Binder design notes: a nanobody against darcynin

The target was darcynin from Mesoterricola; the sequence used may be one domain of the protein.

Target sequence: MKYMVVMTMKFSSAWLAMPREQRNRFNETRLGPILGRYQERVRLRFFDAEAFRADVSDFVLFEFEDPKDYYFLMEELRDTELFTQDWITVKDLFLGIEGGYREFEKEMQHE

Starting nanobody, the first baseline: QVQLVESGGGLVQPGRSLRLSCAASGYGDGGSLMAWYRQAPGKQRELVASIYSEFFKYYADSVKGRFTISRDNGKNTVYLQMNSLKPEDTAVYYCNVGSDRYWGQGTQVTVSS

Here is the predicted structure of the unmutated complex.
């Protein structure tokens, strides 16, 4: 069974005030290794949202089959400066199951 | 409709370099993630390196410091620069794009003295 989390967020003024080189270095040296270790267990897609909503700058899709993998990824991310220094604020978080109703119907028809 | 074409493999001596490339066609956005995997005979396929967009790079410990992944701006092409090649790097290298839906046919890399 495949799950999807949609996380919407807003980057803080503290993050935006940092020089772009510093932000890029954080992405390459801190976030990259974490995301890479989970890439086969949790798949991510990043979307810019600033032009469409004032209270959301970005959203991320997390796709996974085992909720433990998503939870462990979130624990590692929470230990980074994104969260410990409030560089982002999570606005909304939605969890869904891909094809859940189809699987339910299939099970009910077979027994 | 989506095609991944790997190139750049070959037979080389230890310590030499190769550059692999993978061009994706028929895939509008190429996806956020592009990756190189490898599979040696009798072993499972393993992740070598990956790149989310241009900024989030990952390397397996066995290749860190020797291999560099990159992607071309404005194109769905990913590269793997492989320096200081060792016999244990011998494998078929596969390109992967678009949340692992699409795989190339692979390119053979053989490192032998």

All structures and all binding outcomes in these notes were computed, and none was measured.

The first candidate carried two mutations, S to E at position 32 in CDR1 and K to P at position 57 in CDR2. In the starting design, S32 came only marginally near the target's R45, and K57 had equally slight contact with the target's G32 and P33. Predicted affinity increased by a large margin, so both mutations were carried into the new baseline. E32 now lay against the target's R45 and formed a salt bridge with it, while P57 rested on the target's E28. Nearby, the binder's G31 gained a backbone-to-backbone H-bond with the target's F46, and F55 reached the target's N27. Opposite charges meeting at R45 probably helped, but the two mutations were not separated, so neither can be credited alone.

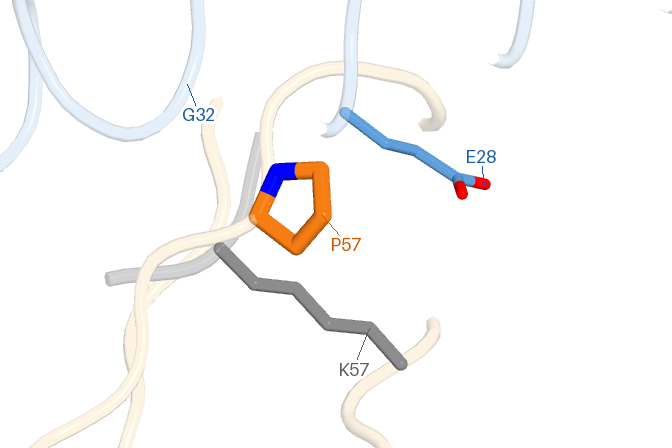
Close-up of K57P, with the old side chain in gray, the new one in orange and the target's E28 and G32 in blue. Dashes in these pictures mark polar contacts in a single prediction; the text follows the consensus of the predictions, so the two can differ.

The next candidate changed Y to N at position 58, late in CDR2. In the baseline, Y58 lay against the target's P33, G36 and R37. The mutation was predicted to be tolerated, with computed binding about level, and the baseline was kept. N58 still covered the target's P33 and G36 but no longer R37, and the binder's F55 lost its contact with the target's N27. The contacts that remained at P33 and G36 may have been enough to hold this edge of the interface.

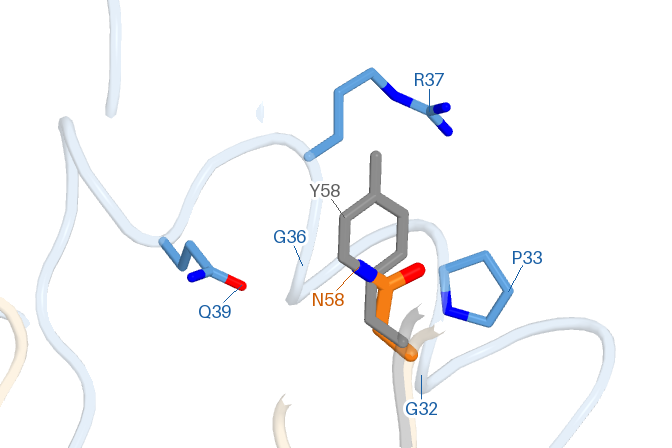
Close-up of Y58N beside the target's G32, P33, G36, R37 and Q39.

At position 52 in CDR2, Y was replaced by W. Y52 had packed against the target's L35, L44 and F46, and its side chain made an H-bond to the backbone of L44. The change was computed to be strongly unfavorable, and Y52 stayed in the baseline. W52 kept the H-bond and its contacts with the target's L35 and L44, but it exchanged F46 for Q39. A likely reason is size: the larger ring system may not have fitted where tyrosine did.

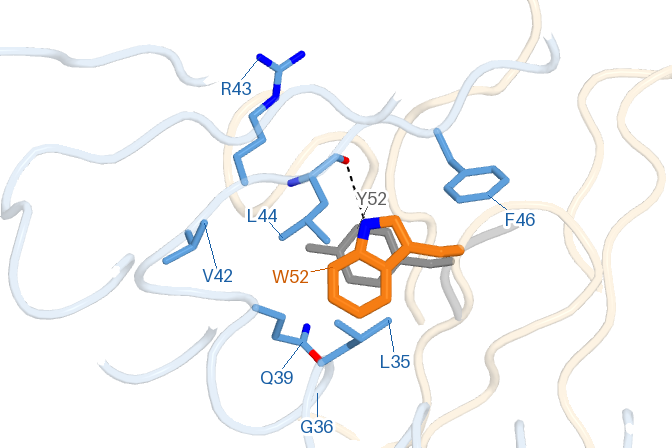
Close-up of Y52W among the target's L35, G36, Q39, V42, R43, L44 and F46.

The same tyrosine was then changed from Y to L at position 52, putting the same contacts with the target's L35, L44 and F46, and the H-bond to the L44 backbone, at stake. This candidate was expected to be a far weaker binder, and the baseline did not change. L52 still touched the target's L44 and F46, but contact with L35 was gone, as was the binder's F55 contact with the target's N27. Leucine is greasy enough for this surface, but it has no polar group with which to replace the lost H-bond, which probably contributed.

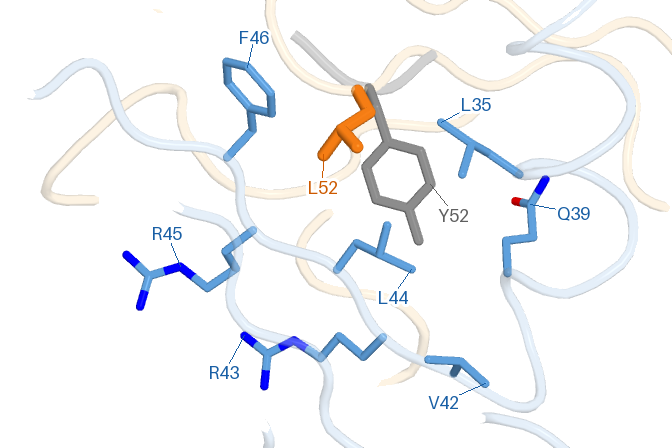
Close-up of Y52L near the target's L35, Q39, V42, R43, L44, R45 and F46.

Two mutations came next: S to T at position 50 in CDR2 and R to S at position 101 in CDR3. S50 had an H-bond to the target's Q39. R101 had a mixed setting, with a salt bridge to the target's E63 but like charges nearby at the target's K2 and R43. Together the changes were predicted to be severely damaging, and neither was kept. The model gave no reliable placement for the altered binder, so its new contacts cannot be read. The result alone does not show which mutation mattered.

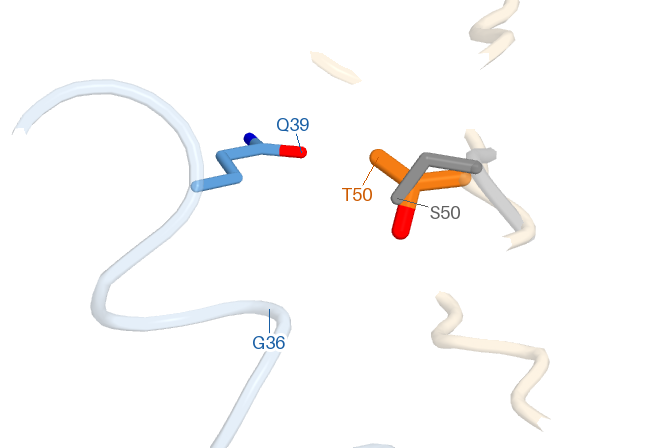
Close-up of S50T with the target's G36 and Q39.

In CDR3, S was changed to W at position 99. The baseline's S99 was a small side chain with an H-bond to the target's R43. Computed binding went up by a large margin, and W99 joined E32 and P57 in the new baseline. The tryptophan side chain made an H-bond to the backbone of the target's Q39 and packed against R43 and L44. Since this was a single mutation, the gain belongs to it, and the likely source is the broad aromatic surface that serine lacks.

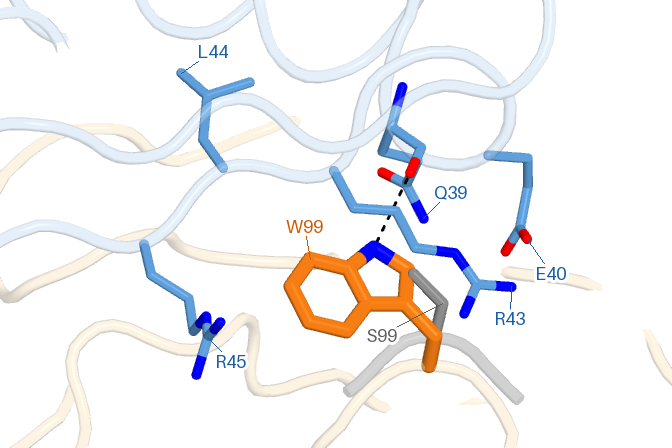
Close-up of S99W beside the target's Q39, E40, R43, L44 and R45.

Another pair followed on the updated baseline: L to Y at position 33 in CDR1 and P to L at position 57 in CDR2. L33 had packed against the target's Q39, and P57 against the target's E28. Predicted affinity decreased sharply, and both original residues were retained. No dependable pose came out of the modelling, so the contacts do not explain the loss. The bulkier tyrosine may have been hard to fit at position 33, but the leucine at 57 could equally have been responsible.

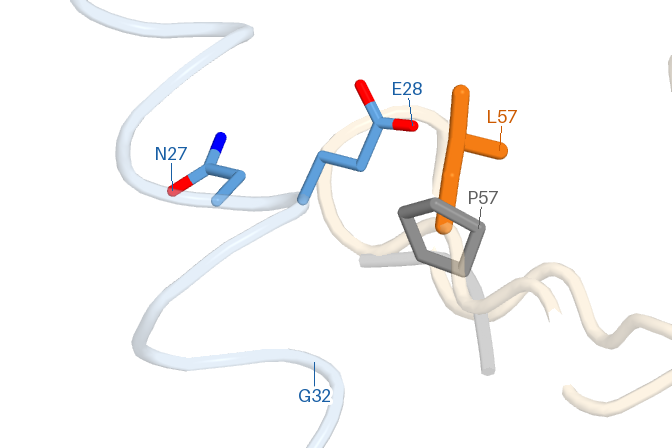
Close-up of P57L near the target's N27, E28 and G32.

S to T at position 50 was then tested by itself. As before, S50 had its H-bond to the target's Q39. The single mutation was computed to be highly unfavorable, and serine stayed. T50 had only marginal contact with the target's G36 and Q39, and the H-bond was absent. Threonine keeps the hydroxyl group, so the added methyl group, in what may be a tight spot, is the likelier problem. This also shows that S50T was enough to spoil the earlier pair, though the effect of R101S remains unknown.

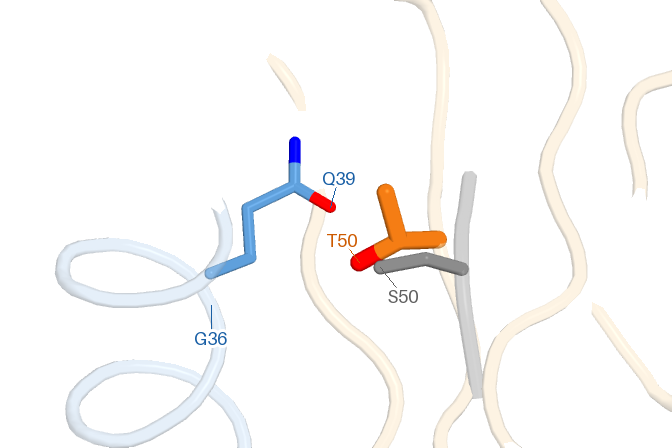
Close-up of S50T on the updated baseline, with the target's G36 and Q39.

Neighboring CDR2 positions were changed together in the next candidate: P to L at position 57 and Y to I at position 58. P57 had rested on the target's E28, and Y58 on the target's P33, G36 and R37. The pair was expected to be a much weaker binder, and the baseline stood. The modelled placement was too uncertain to interpret. Loss of the tyrosine ring is not a sufficient explanation, because asparagine had been tolerated at position 58 on the earlier baseline. The blame could lie with either mutation or with the combination.

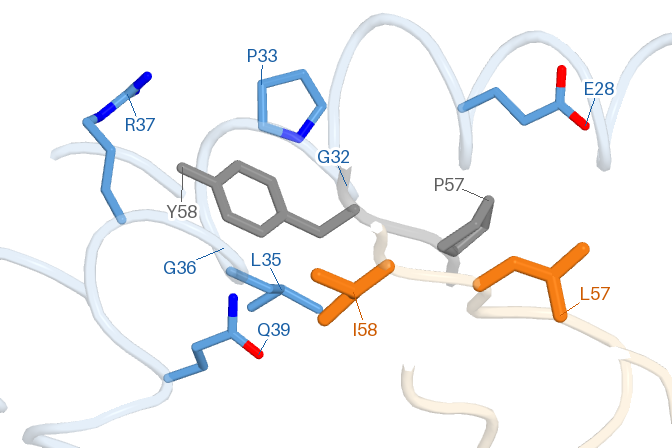
Close-up of Y58I and P57L around the target's E28, G32, P33, L35, G36, R37 and Q39.

The following candidate combined P to F at position 57 in CDR2 with D to T at position 100 in CDR3. P57 had packed against the target's E28, and D100 had held a salt bridge with the target's R43. Computed binding went down by a large margin, and neither mutation was carried forward. F57 packed against the target's N24 and N27, and its backbone formed an H-bond to N27, while T100 had no lasting contact. The whole pose shifted: E32 picked up a salt bridge with the target's R43, but Y52 lost its H-bond to the L44 backbone, and F55 and F56 both left N27. Loss of the negative charge at position 100 may have contributed, though the phenylalanine cannot be ruled out as the cause.

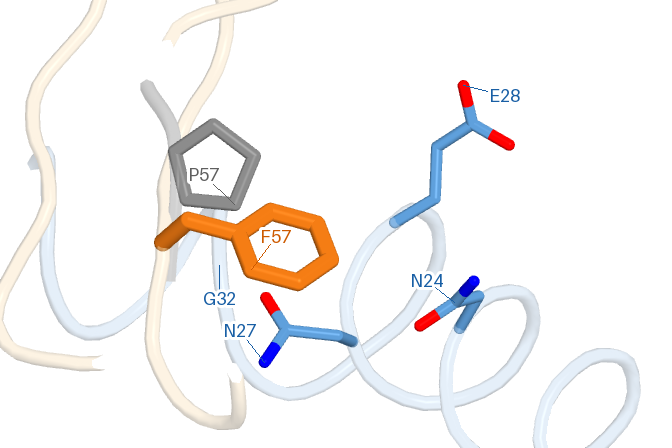
Close-up of P57F with the target's N24, N27, E28 and G32.

Two more CDR2 mutations were paired: F to V at position 56 and P to I at position 57. F56 had spread over the target's N27, L31, L35 and F46, and P57 had sat on E28. Together they were predicted to be severely damaging, and the baseline was unchanged. The model could not settle on a trustworthy pose. Valine is much smaller than phenylalanine and would probably cover less of that greasy patch, but the isoleucine at 57 may share the blame.

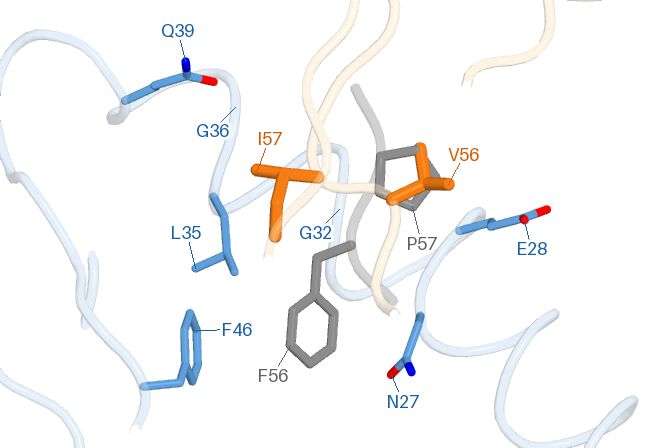
Close-up of F56V and P57I near the target's N27, E28, G32, L35, G36, Q39 and F46.

The next candidate carried G to S at position 31 in CDR1 and F to T at position 55 in CDR2. G31 had a backbone-to-backbone H-bond with the target's F46, and F55 packed against the target's N27. The pair was predicted to be tolerated, with binding about the same, and the baseline was kept. S31 gave up the backbone H-bond but lay against the target's R45 and F47, while T55 still touched N27. These replacement contacts may have offset what was lost, so the aromatic ring at position 55 did not appear essential here.

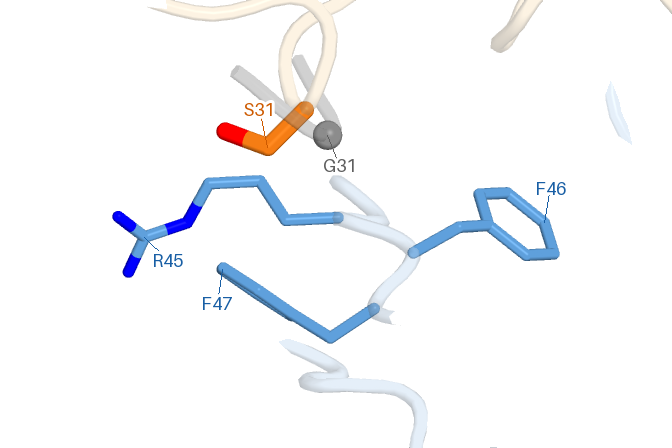
Close-up of G31S beside the target's R45, F46 and F47.

L to V at position 33 in CDR1 was joined with W to F at position 99 in CDR3. L33 had packed against the target's Q39; W99 had packed against R43 and L44, with a side-chain H-bond to the backbone of Q39. This candidate was computed to be strongly unfavorable, and both original residues remained. V33 hardly reached the target's Q39, and F99 moved to E40. The binder's D100 also lost its salt bridge with the target's R43, and Y52 its H-bond to L44. Phenylalanine is aromatic but lacks tryptophan's ring nitrogen, a plausible part of the loss, although the shorter valine could matter too.

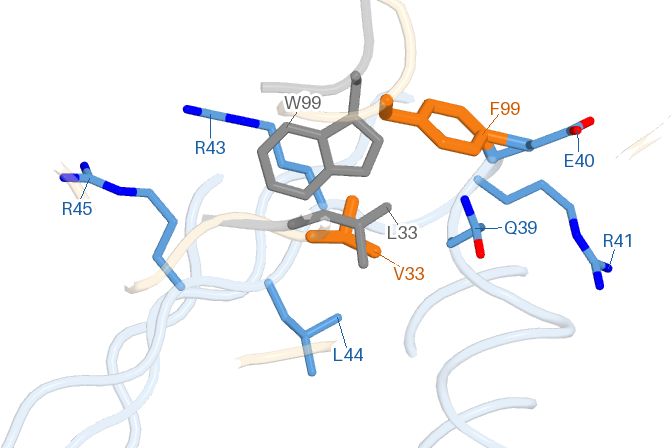
Close-up of W99F and L33V with the target's Q39, E40, R41, R43, L44 and R45.

Position 52 was revisited with a change from Y to H. The tyrosine still packed against the target's L35, L44 and F46, with its H-bond to the backbone of L44. The mutation was predicted to be damaging, by a plain margin, and was not kept. H52 held on to the target's L35 and F46 but lost both the packing and the H-bond at L44. Histidine's smaller, more polar ring probably suited this mostly greasy site less well.

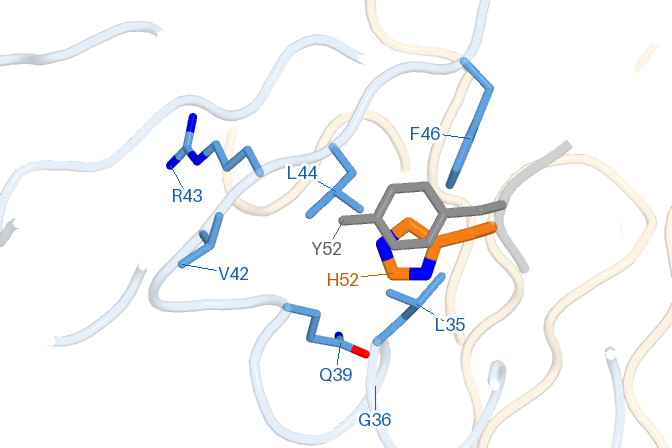
Close-up of Y52H among the target's L35, G36, Q39, V42, R43, L44 and F46.

At position 58, Y was changed to F, a mutation that removes only the hydroxyl group. Y58 had packed against the target's P33, G36 and R37. Predicted affinity was essentially unchanged, and tyrosine stayed in the baseline. F58 touched the same three target residues. The hydroxyl therefore seemed to add little, which agrees with a baseline contact made by packing alone.

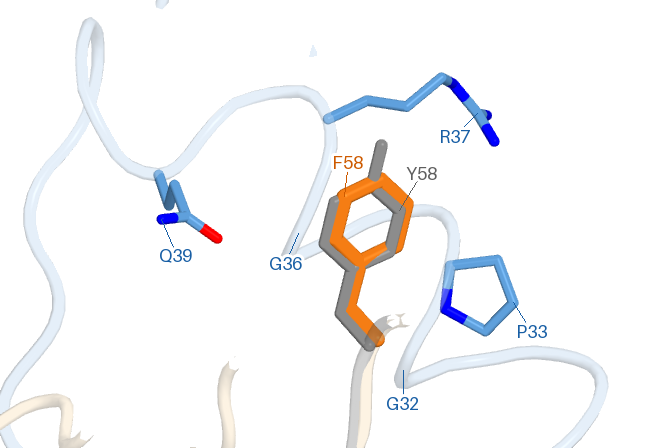
Close-up of Y58F with the target's G32, P33, G36, R37 and Q39.

The next pair put polar side chains into the middle of CDR2: Y to Q at position 52 and F to E at position 56. Y52 had covered the target's L35, L44 and F46 and bonded to the L44 backbone; F56 had packed against N27, L31, L35 and F46. The candidate was expected to be a far weaker binder, and the baseline held. No pose was reliable enough to show new contacts. Placing a charged glutamate against a largely greasy patch is a probable cost, but the glutamine cannot be separated from it.

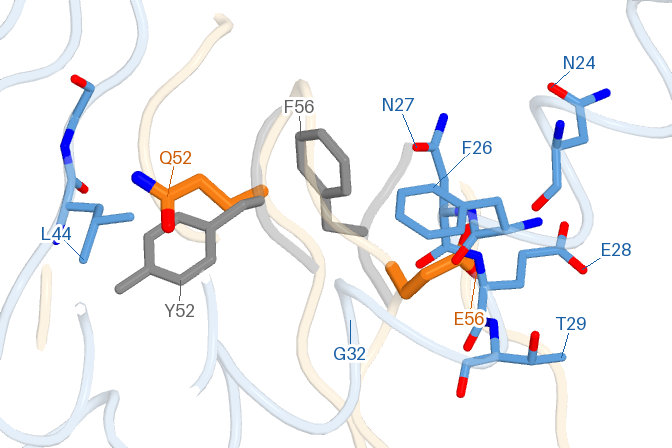
Close-up of Y52Q and F56E, laid onto the earlier design's pose, near the target's N24, F26, N27, E28, T29, G32, L44 and R45.

F to Y at position 56 in CDR2 was then combined with W to S at position 99 in CDR3, which restored the starting residue there. F56 had touched the target's N27, L31, L35 and F46, and W99 the target's R43 and L44 as well as the Q39 backbone. Computed binding went down plainly, and neither mutation was adopted. Y56 kept all four of its predecessor's contacts, while S99 reached only R43. The binder's D29 gained a salt bridge with the target's R45. Losing the tryptophan could account for the decline by itself, so the cost of tyrosine at 56, if any, is unclear.

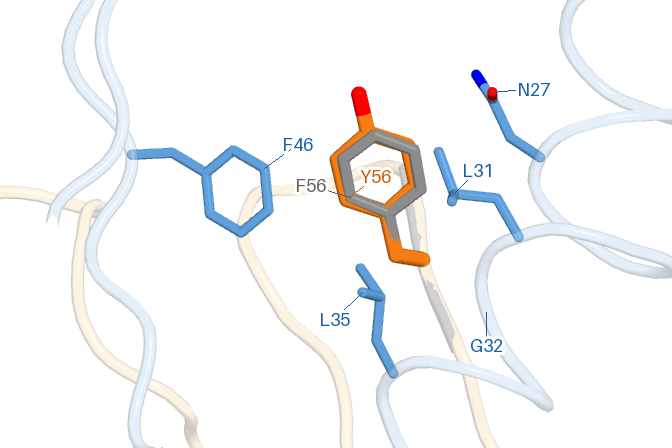
Close-up of F56Y beside the target's N27, L31, G32, L35 and F46.

In CDR3, D was changed to L at position 100, by itself this time. D100 had formed a salt bridge with the target's R43. The mutation was computed to be plainly unfavorable, and aspartate was retained. L100 packed against the target's E40 instead. Other acids found partners, D29 with the target's R45 and E32 with R43, yet Y52 lost its H-bond to the L44 backbone and F55 lost N27. Leucine has no charge to offer R43, which is probably part of the reason.

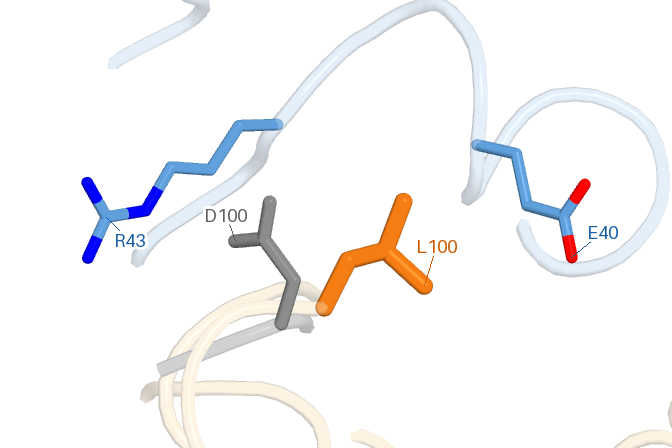
Close-up of D100L with the target's E40 and R43.

The last candidate paired F to Y at position 55 with V at position 58 in place of Y, both in CDR2. F55 had packed against the target's N27, and Y58 against P33, G36 and R37. Together they were predicted to be severely damaging, and the baseline survived intact. Y55 made only faint contact with N27, while V58 touched the target's G32 and G36 but not P33 or R37. The smaller valine probably covered less of the target, though the tyrosine at 55 may also have contributed.

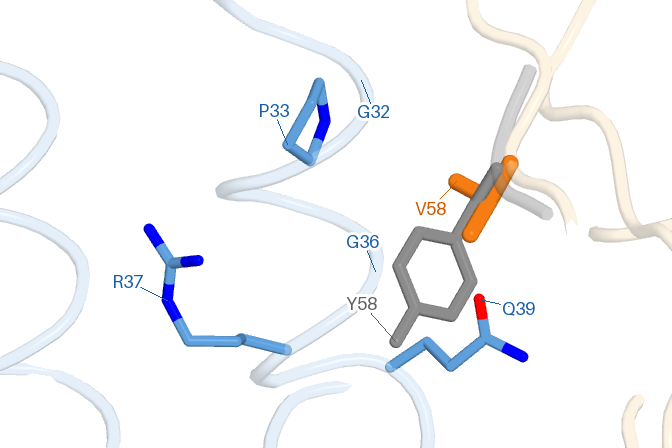
Close-up of Y58V near the target's G32, P33, G36, R37 and Q39.

The best design overall was therefore the baseline that held from the tryptophan mutation onward. It combined S32E, K57P and S99W, and was predicted to bind far better than the starting nanobody.

Final nanobody sequence: QVQLVESGGGLVQPGRSLRLSCAASGYGDGGELMAWYRQAPGKQRELVASIYSEFFPYYADSVKGRFTISRDNGKNTVYLQMNSLKPEDTAVYYCNVGWDRYWGQGTQVTVSS

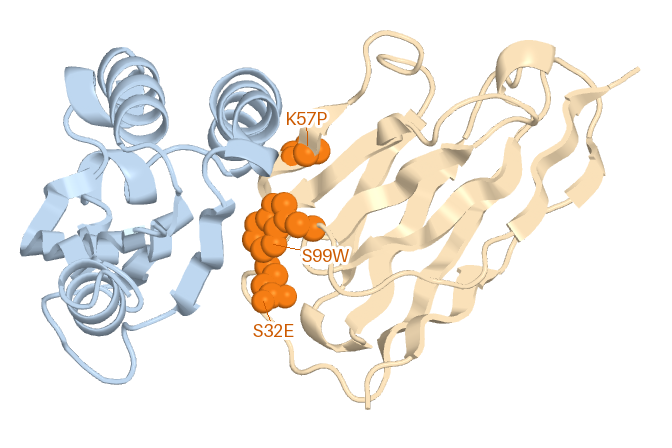
The whole final complex, with the target in pale blue, the binder in pale orange and the side chains that differ from the start shown as orange spheres.

Taken together, the predictions favor a binder that lays an aromatic CDR2 over the target's greasy patch and places acids near its arginines. Position 52 wants tyrosine, which both packs and bonds to the L44 backbone; tryptophan, leucine and histidine each lowered computed binding on their own. Position 50 wants serine, and even threonine was costly. Position 99 favors tryptophan, clearly better than serine in the direct comparison, while phenylalanine was tested only alongside another change.

Position 100 favors aspartate facing the target's R43, and leucine there was unfavorable by itself. An acid at position 32 suits the target's R45, but its gain arrived together with proline at 57, so their shares are unknown. Replacements for that proline appeared only in pairs that did poorly, which makes keeping it prudent rather than proven. The same caution applies to leucine at 33 and to phenylalanine at 56, where a large greasy ring matches its surroundings and a charged one looks risky.

Position 58 is more forgiving: phenylalanine and asparagine were both tolerated, whereas isoleucine and valine appeared only in poor pairs. Positions 31 and 55 accepted serine and threonine together, so they seem to offer some freedom. The main things to avoid are extra bulk at 50, any replacement of the tyrosine at 52, and loss of the negative charge at 100.